Q: The target is a RelE/ParE family toxin from a bacterial toxin-antitoxin system.

Target sequence: MYSLKLHDKVYDDLKVLDKALIVKIFKKLKQIQQSPKIGENLGNKNGMNLSGFKKVYLDKKRVRIVFEVQDSILTIYTIAIGQRDDMEVYKKAFDRL

Starting antibody Fv, numbered sequentially along each chain: VH: QVQLQESGPGLVKPSETLSLTCTVSGFSISDYELHWVRQAPGKGLEWLGVIWNDGETYYNTPFTSRLTISVDTSKNQFSLKLSSVTAADTAVYYCARGWGRDGFHWGQGTLVTVSS VL: EIVLTQSPDFQSVTPKEKVTITCRASQSVKRALHWYQQKPDQSPKLLIKHASKLESGIPSRFSGSGSGTDFTLTINSLEAEDAATYYCQQNVYTPYTFGQGTKLEIK

Structure prediction before any mutation:
């Protein structure tokens, strides 16, 4: 079971969400900690090296969680809601490197 | 125990295709990103391109029309083909393993000379 | 394309001295800046990854610092075996690039 780490900016991502959605998000994170193969692998995105990152959807694709699994640590880089363009989510995660 | 070893002809004639194979051990190529880098005699390191573990490739701009990187997962090997070579392609060629934004693990290197 | 410019190109040094090599990126590479040592007729060897993380098996006299655009490799007490060419590398944005190299020789 992997340990969980949140990027500092993820706390800001969470602030804008209602509590019911936050509960769903953390339930999903626990699922990923137990089975880290869940999610779509990211790689080169318009020249940005996001190799090693994964993305999952939640809440009918309204929520995107971008994370990395490395050395038995699950690190959450971005939690995004209402975004239309996946590239904006990828750029946000990239900027948090 | 991570090891990468380049193999292929050391001499290639101008206008022909340079073809190299990298054989790896200690890891599965399907789990990593695989690079080629070269170094002309007395010169610096030049990144040629990468194949990601989903099969997507990116080739450095000078090589986009001449370079092909491919994998054979059943043999735990990946390869380089560089077409239409000239004397300027004479170099030591390195294969390398990458992952994410970590540093490279390098092969031994093989000298390829382009000469008539 | 991100250009990495190393300084100096060449340095002749006395054993036991402190050596500093710099790498400047034309735009931010975050912390995805790596340092390699290459001795004659050998493959590059990873020394420092992620700007400041010492690779396993590398002597503690090597250290790295910086983020964004300005990076430094330091050898605190040079040994004769450290005579080599040193390269910085970024792999945050394609095409991935190397610095032009810094050659260290022993006086």
């Amino acid at each position: 079971m992997y340990s969980l780490k949140l990027h500092d900016k993820v706390y800001d991502d969470l602030k804008v969400l209602d509590k019911a959605l936050i509960v769903k998000i953390f339930k999903k994170l626990k699922q990923i900690q137990q089975s880290p193969k869940i999610g779509e692998n990211l790689g080169n995105k318009n020249g940005m090296n996001l190799s090693g990152f994964k993305k999952v959807y939640l809440d009918k694709k309204r929520v995107r969680i971008v994370f990395e699994v490395q050395d038995s640590i699950l690190t959450i880089y971005t939690i995004a809601i209402g975004q239309r363009d996946d590239m904006e989510v990828y750029k946000k995660a990239f900027d948090r490197l | 125990q991570v090891q990468l070893q380049e193999s292929g002809p050391g001499l290639v004639k101008p206008s022909e295709t340079l073809s190299l194979t990298c054989t790896v051990s200690g890891f599965s190529i399907s789990d990593y990103e695989l690079h080629w880098v070269r170094q002309a005699p007395g010169k610096g390191l030049e990144w040629l391109g990468v194949i990601w573990n989903d099969g997507e490739t990116y080739y450095n701009t000078p090589f986009t029309s001449r370079l092909t990187i491919s994998v054979d997962t059943s043999k735990n090997q990946f390869s380089l083909k560089l077409s239409s070579v000239t004397a300027a392609d004479t170099a030591v060629y390195y294969c390398a393993r990458g992952w994410g934004r970590d540093g490279f693990h390098w092969g031994q290197g093989t000298l390829v000379t382009v000469s008539s | 394309e991100i250009v990495l410019t190393q300084s100096p190109d060449f340095q002749s040094v006395t054993p036991k001295e402190k050596v500093t090599i710099t790498c400047r990126a034309s735009q931010s590479v975050k912390r995805a800046l790596h340092w390699y040592q290459q001795k004659p007729d050998q493959s590059p060897k990873l020394l420092i990854k992620h700007a400041s993380k010492l690779e396993s098996g590398i002597p503690s006299r090597f250290s790295g610092s910086g983020s964004g655009t300005d990076f430094t490799l330091t050898i605190n007490s040079l040994e004769a075996e450290d005579a080599a060419t040193y390269y910085c590398q970024q792999n945050v944005y394609t095409p991935y690039t190397f610095g032009q190299g810094t050659k260290l020789e022993i006086k």

A: All structures and outcomes here are computed predictions, untested by experiment.

Q: In the antibody's heavy chain (HC), D102 grazes target Q70, and in its light chain (LC), Y93 rests on target M48 and F94. Should I prioritize HC D102->E + LC Y93->V when choosing which binders to make?

A: No, deprioritize it; predicted binding falls. No reliable bound structure emerges, so contacts cannot show which change is responsible.

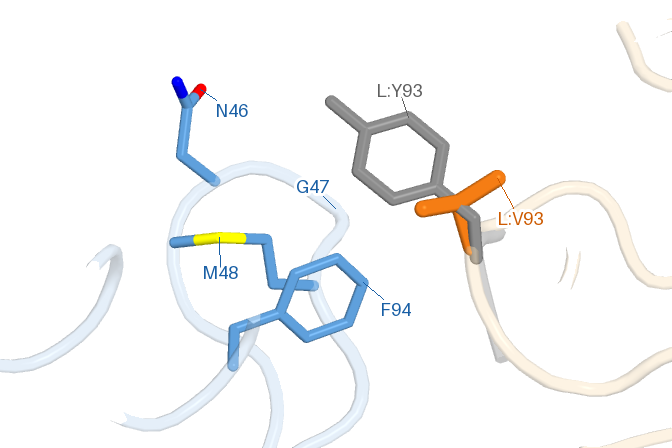
LC Y93->V is shown near target G47, M48 and F94, with the old side chain gray, the new one orange and target residues blue. Each close-up shows one of several predicted models, with close polar atoms joined by dashes; only those that persist from model to model count as bonds in the text.

Q: LC K30 lies against target F94. Does LC K30->R represent an improvement?

A: No, a large predicted regression. Arginine keeps the positive charge, but the complex cannot be modelled with confidence, leaving the loss unexplained.

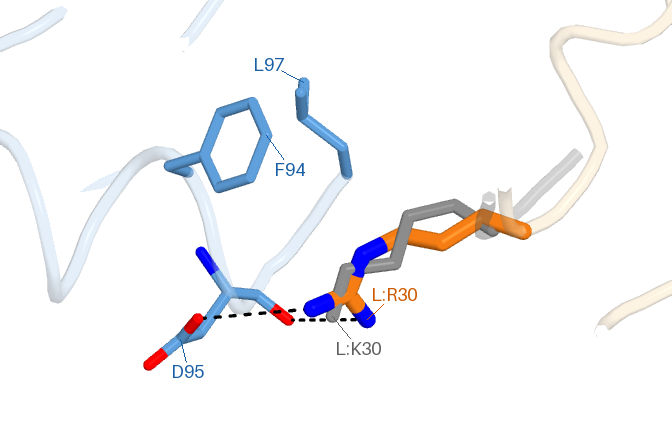
LC K30->R is shown with target F94, D95 and L97.

Q: HC E56 has no stable target contact, and HC D102 only brushes target Q70. What does HC E56->S + HC D102->Y do to binding?

A: Nothing notable; predicted binding holds steady, so the parent sequence stays. The serine makes no lasting contact, while the tyrosine leans on target Q70. HC R101 gains a hydrogen bond to target Y77, but HC G100 and R101 lose bonds around target N49 and S51, so gains and losses may cancel.

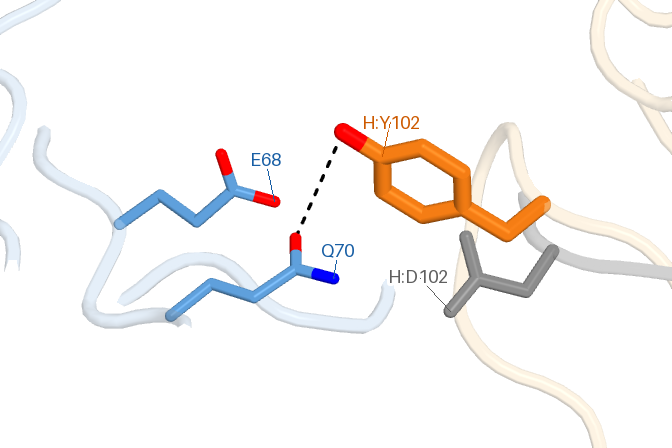
HC D102->Y is shown with target E68 and Q70.

Q: The HC G100 backbone hydrogen-bonds to target N49 and S51, and LC Y93 contacts target M48 and F94. Explain briefly how HC G100->L + LC Y93->W changes binding.

A: It sharply erodes predicted binding, leaving no dependable pose. Both residues grow, so crowding is plausible, but this step cannot separate their effects.

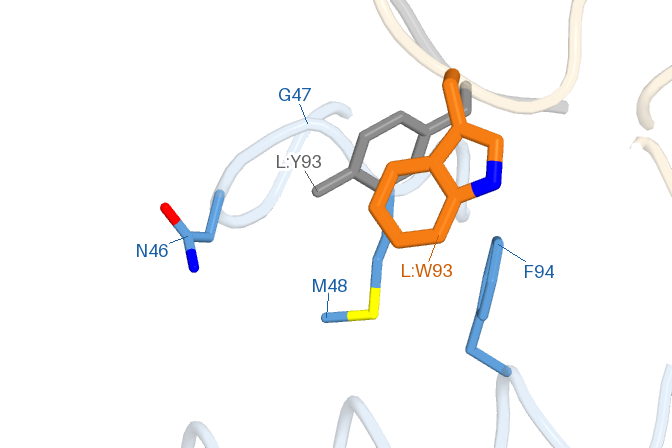
LC Y93->W is shown with target G47, M48 and F94.

Q: Should I prioritize LC Y93->K alone, replacing that ring against target M48 and F94?

A: Yes; predicted binding rises, and this becomes the parent sequence. The lysine settles against target G47. A long, flexible, positive side chain may suit this loop better than a ring.

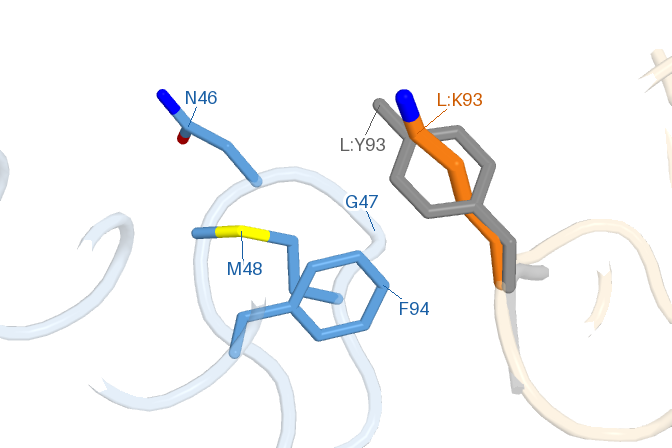
LC Y93->K is shown with target N46, G47, M48 and F94.

Q: The HC G100 backbone and LC Y96 both hydrogen-bond to target N49. Is HC G100->L + LC Y96->L an improvement?

A: No, a severe predicted regression, with no trustworthy structure to inspect. Losing the tyrosine hydroxyl or adding bulk at the glycine could disturb the bonds around target N49.

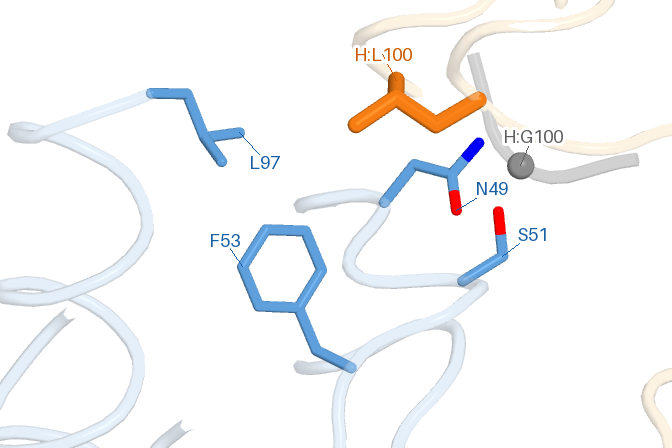
HC G100->L is shown with target N49, S51, F53 and L97.

Q: HC W52 sits against target N44, and LC T94 shares a backbone hydrogen bond with target G47. What does HC W52->F + LC T94->Y do?

A: It greatly strengthens predicted binding, and both changes enter the parent sequence. LC Y94 keeps the backbone bond, spreads over target N44, G47, M48 and N49, and hydrogen-bonds to N49. HC F52 touches target G43 and N44, and HC Y58 now meets N44 too. Tyrosine's broad ring and polar tip probably suit this loop, although either change could contribute.

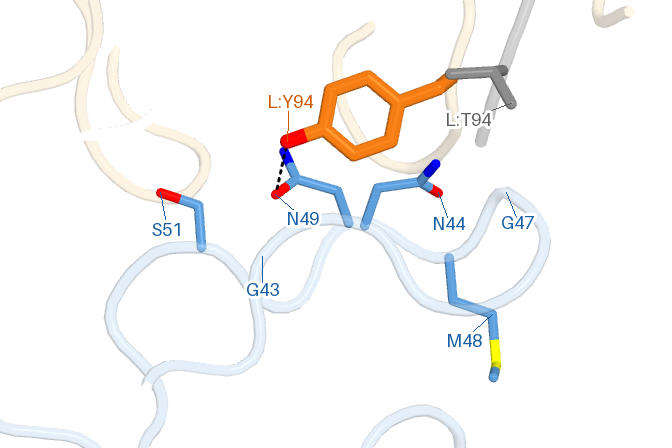
LC T94->Y is shown with target N44, G47, M48 and N49.

Q: HC E33 hydrogen-bonds to target S51. LC V92 touches target F94 and bonds backbone to backbone with target N49. How does HC E33->D + LC V92->L change binding?

A: It boosts predicted binding, and both changes carry forward. Each position keeps its contacts. Elsewhere, HC D54 reaches target N41, and LC K30 trades packing against target F94 for hydrogen bonds to the backbone of F94 and D95. The shorter acid and longer hydrophobic side chain may seat the antibody better, but neither is tested alone.

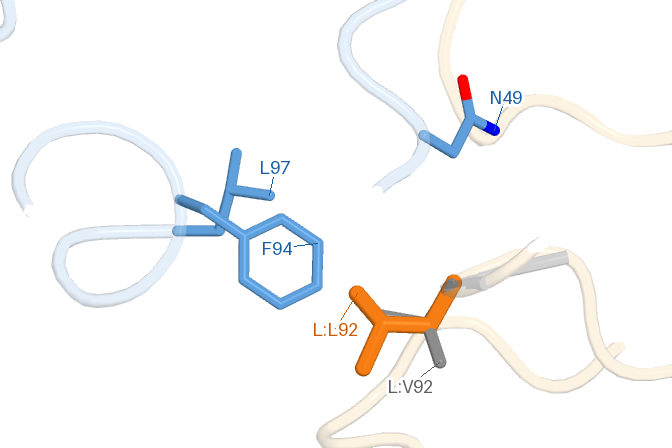
LC V92->L is shown with target N49, F94 and L97.

Q: In this parent sequence, the HC G100 backbone bonds to target N49 and S51. Should I prioritize HC G100->L by itself?

A: No; expected binding falls. Leucine keeps those bonds and adds contact with target G52, F53, E68 and Q70, yet HC R101 loses its bond to the target S51 backbone. Glycine may permit a loop shape that matters more than extra packing, consistent with both earlier steps containing this change.

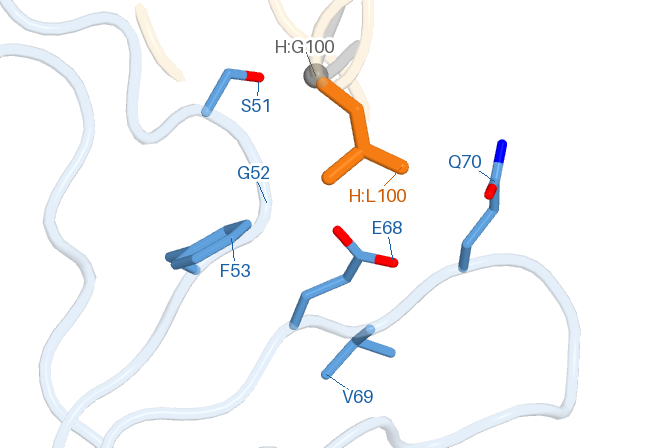
HC G100->L is shown with target G52, F53, E68 and Q70.

Q: HC N53 hydrogen-bonds to target N41, and LC Y94 covers target N44 and G47 through N49. Does HC N53->S + LC Y94->D improve binding?

A: No, it is a large predicted regression. The serine loses hold of target N41. The aspartate keeps the backbone bond to target G47 and adds a bond to N44, but the ring's packing and the bond to N49 disappear. Either loss could matter.

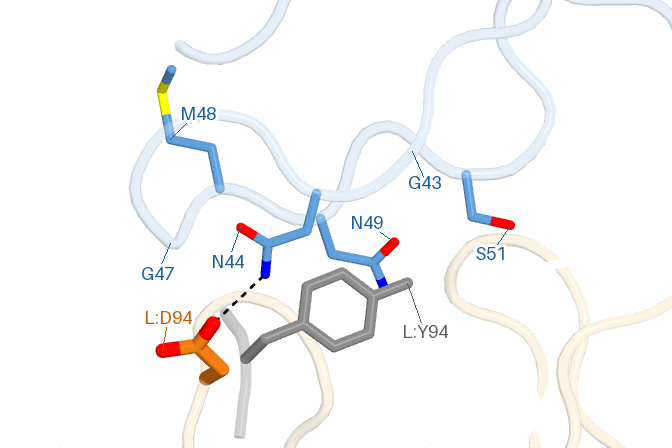
LC Y94->D is shown with target N44, G47, M48 and N49.

Q: HC R101 forms a salt bridge with target E68, bonds to the backbone of target N49 and S51, and touches target L97. HC D102 now hydrogen-bonds to target Q70. What does HC R101->G + HC D102->F do?

A: It greatly weakens modelled binding. The glycine scarcely reaches target E68, and the phenylalanine lies against Q70 without a hydrogen bond. Losing the arginine's charge and bonding network is a likely cause, though the step does not isolate it.

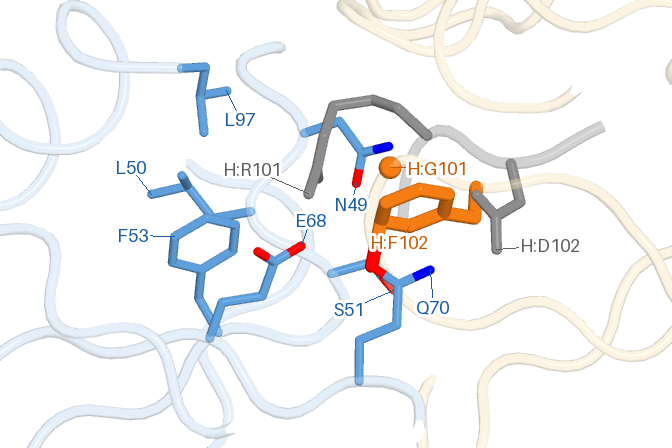
HC R101->G + HC D102->F is shown with target N49, S51, E68, Q70 and L97.

Q: HC D54 rests on target N41, while LC L92 contacts target F94 and the N49 backbone. Explain how HC D54->T + LC L92->F changes binding.

A: It leaves predicted binding about as is, and the parent sequence stands. Both new residues keep those contacts, though HC W99 and LC K30 lose bonds to the backbone of target V69 and F94, respectively. The changed positions seem to tolerate other shapes.

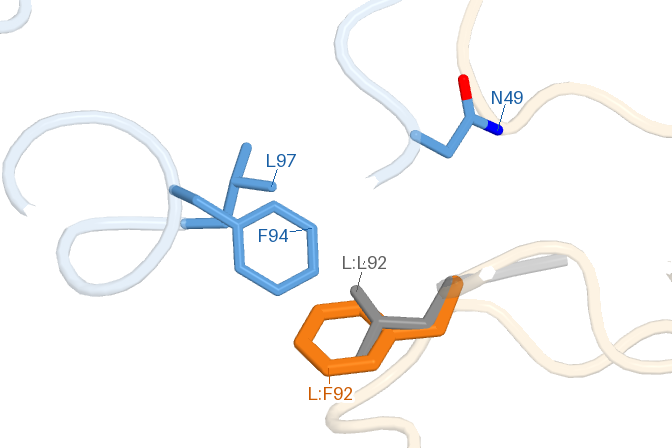
LC L92->F is shown with target N49, F94 and L97.

Q: With HC D54 against target N41 and LC K93 now against target G47 and F94, should I prioritize HC D54->N + LC K93->R?

A: No particular reason; predicted binding is essentially unchanged, and neither is kept. The asparagine only skims target N41, and the arginine retains F94 but not G47. This fits the idea that a long, positive side chain suits LC 93.

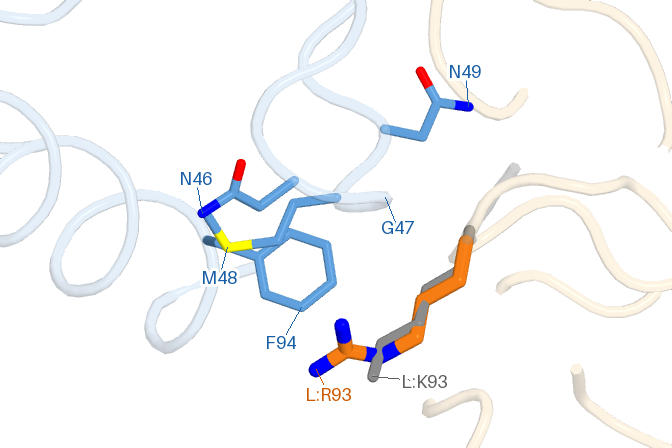
LC K93->R is shown with target G47, M48 and F94.

Q: HC Y58 touches target N44, as does LC Y94, which also spans target G47 through N49. Is HC Y58->W + LC Y94->T an improvement?

A: No, a steep predicted regression. The tryptophan hardly meets target N44. The threonine hydrogen-bonds to target N44 and the G47 backbone, but lacks the tyrosine's packing and its bond to N49. Thinner coverage of this loop from both positions may explain the drop.

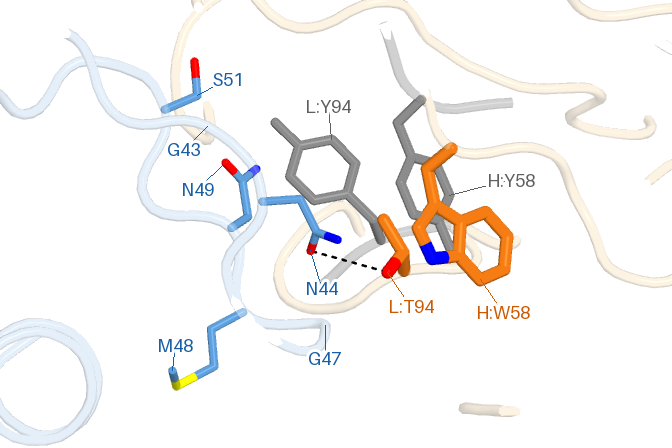
LC Y94->T + HC Y58->W is shown with target G43, N44, G47 and N49.

Q: HC D33 hydrogen-bonds to target S51, and LC Y94 lies along that same target loop. What does HC D33->S + LC Y94->T do?

A: It weakens predicted binding. The serine has no steady partner, and the threonine again bonds to target N44 and G47 without the ring's packing. Every step removing LC Y94 fares worse, suggesting that it matters, although each includes another change.

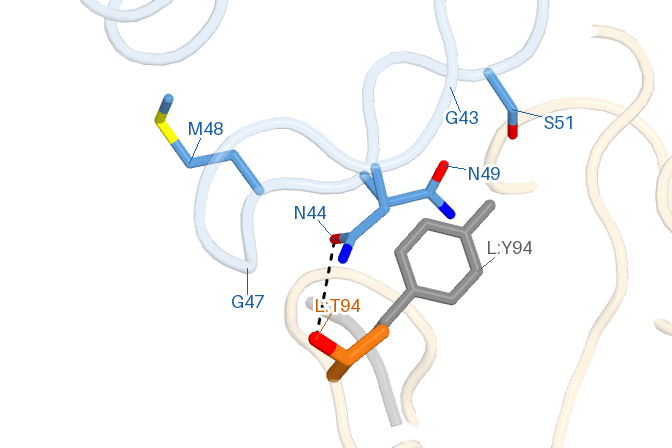
LC Y94->T is shown with target N44, G47, N49 and S51.

Q: Which design ranks best overall?

A: The one carrying HC E33->D + HC W52->F + LC V92->L + LC Y93->K + LC T94->Y. It is predicted to bind far better than the start, with a confidently modelled interface.

Its sequence: VH: QVQLQESGPGLVKPSETLSLTCTVSGFSISDYDLHWVRQAPGKGLEWLGVIFNDGETYYNTPFTSRLTISVDTSKNQFSLKLSSVTAADTAVYYCARGWGRDGFHWGQGTLVTVSS VL: EIVLTQSPDFQSVTPKEKVTITCRASQSVKRALHWYQQKPDQSPKLLIKHASKLESGIPSRFSGSGSGTDFTLTINSLEAEDAATYYCQQNLKYPYTFGQGTKLEIK

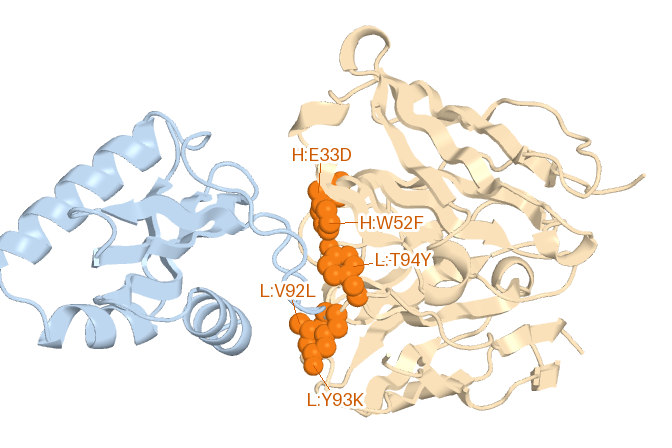
The whole final complex shows the target in pale blue and the binder in pale orange, with side chains that differ from the start as orange spheres.

Q: What does this target want from a binder?

A: The predictions favor close packing and hydrogen bonds along the target loop from N41 to S51, centered on N49. In the light chain, that means tyrosines at LC 94 and 96, backbone bonds from LC 91 and 92, a hydrophobic residue such as leucine at LC 92, a long positive one at LC 93, and lysine at LC 30 beside the target's C-terminal end.

In the heavy chain, they favor glycine at HC 100, arginine at HC 101 to pair with target E68, aspartate at HC 33 for target S51, asparagine at HC 53 for target N41, and HC F52 and Y58 against target N44. Many of these preferences rest on paired changes. HC 54 and 56 appear more forgiving.

The predictions argue against leucine at HC 100, arginine at LC 30, small polar residues at LC 94, and stripping away the polar contacts of HC R101 or LC Y96.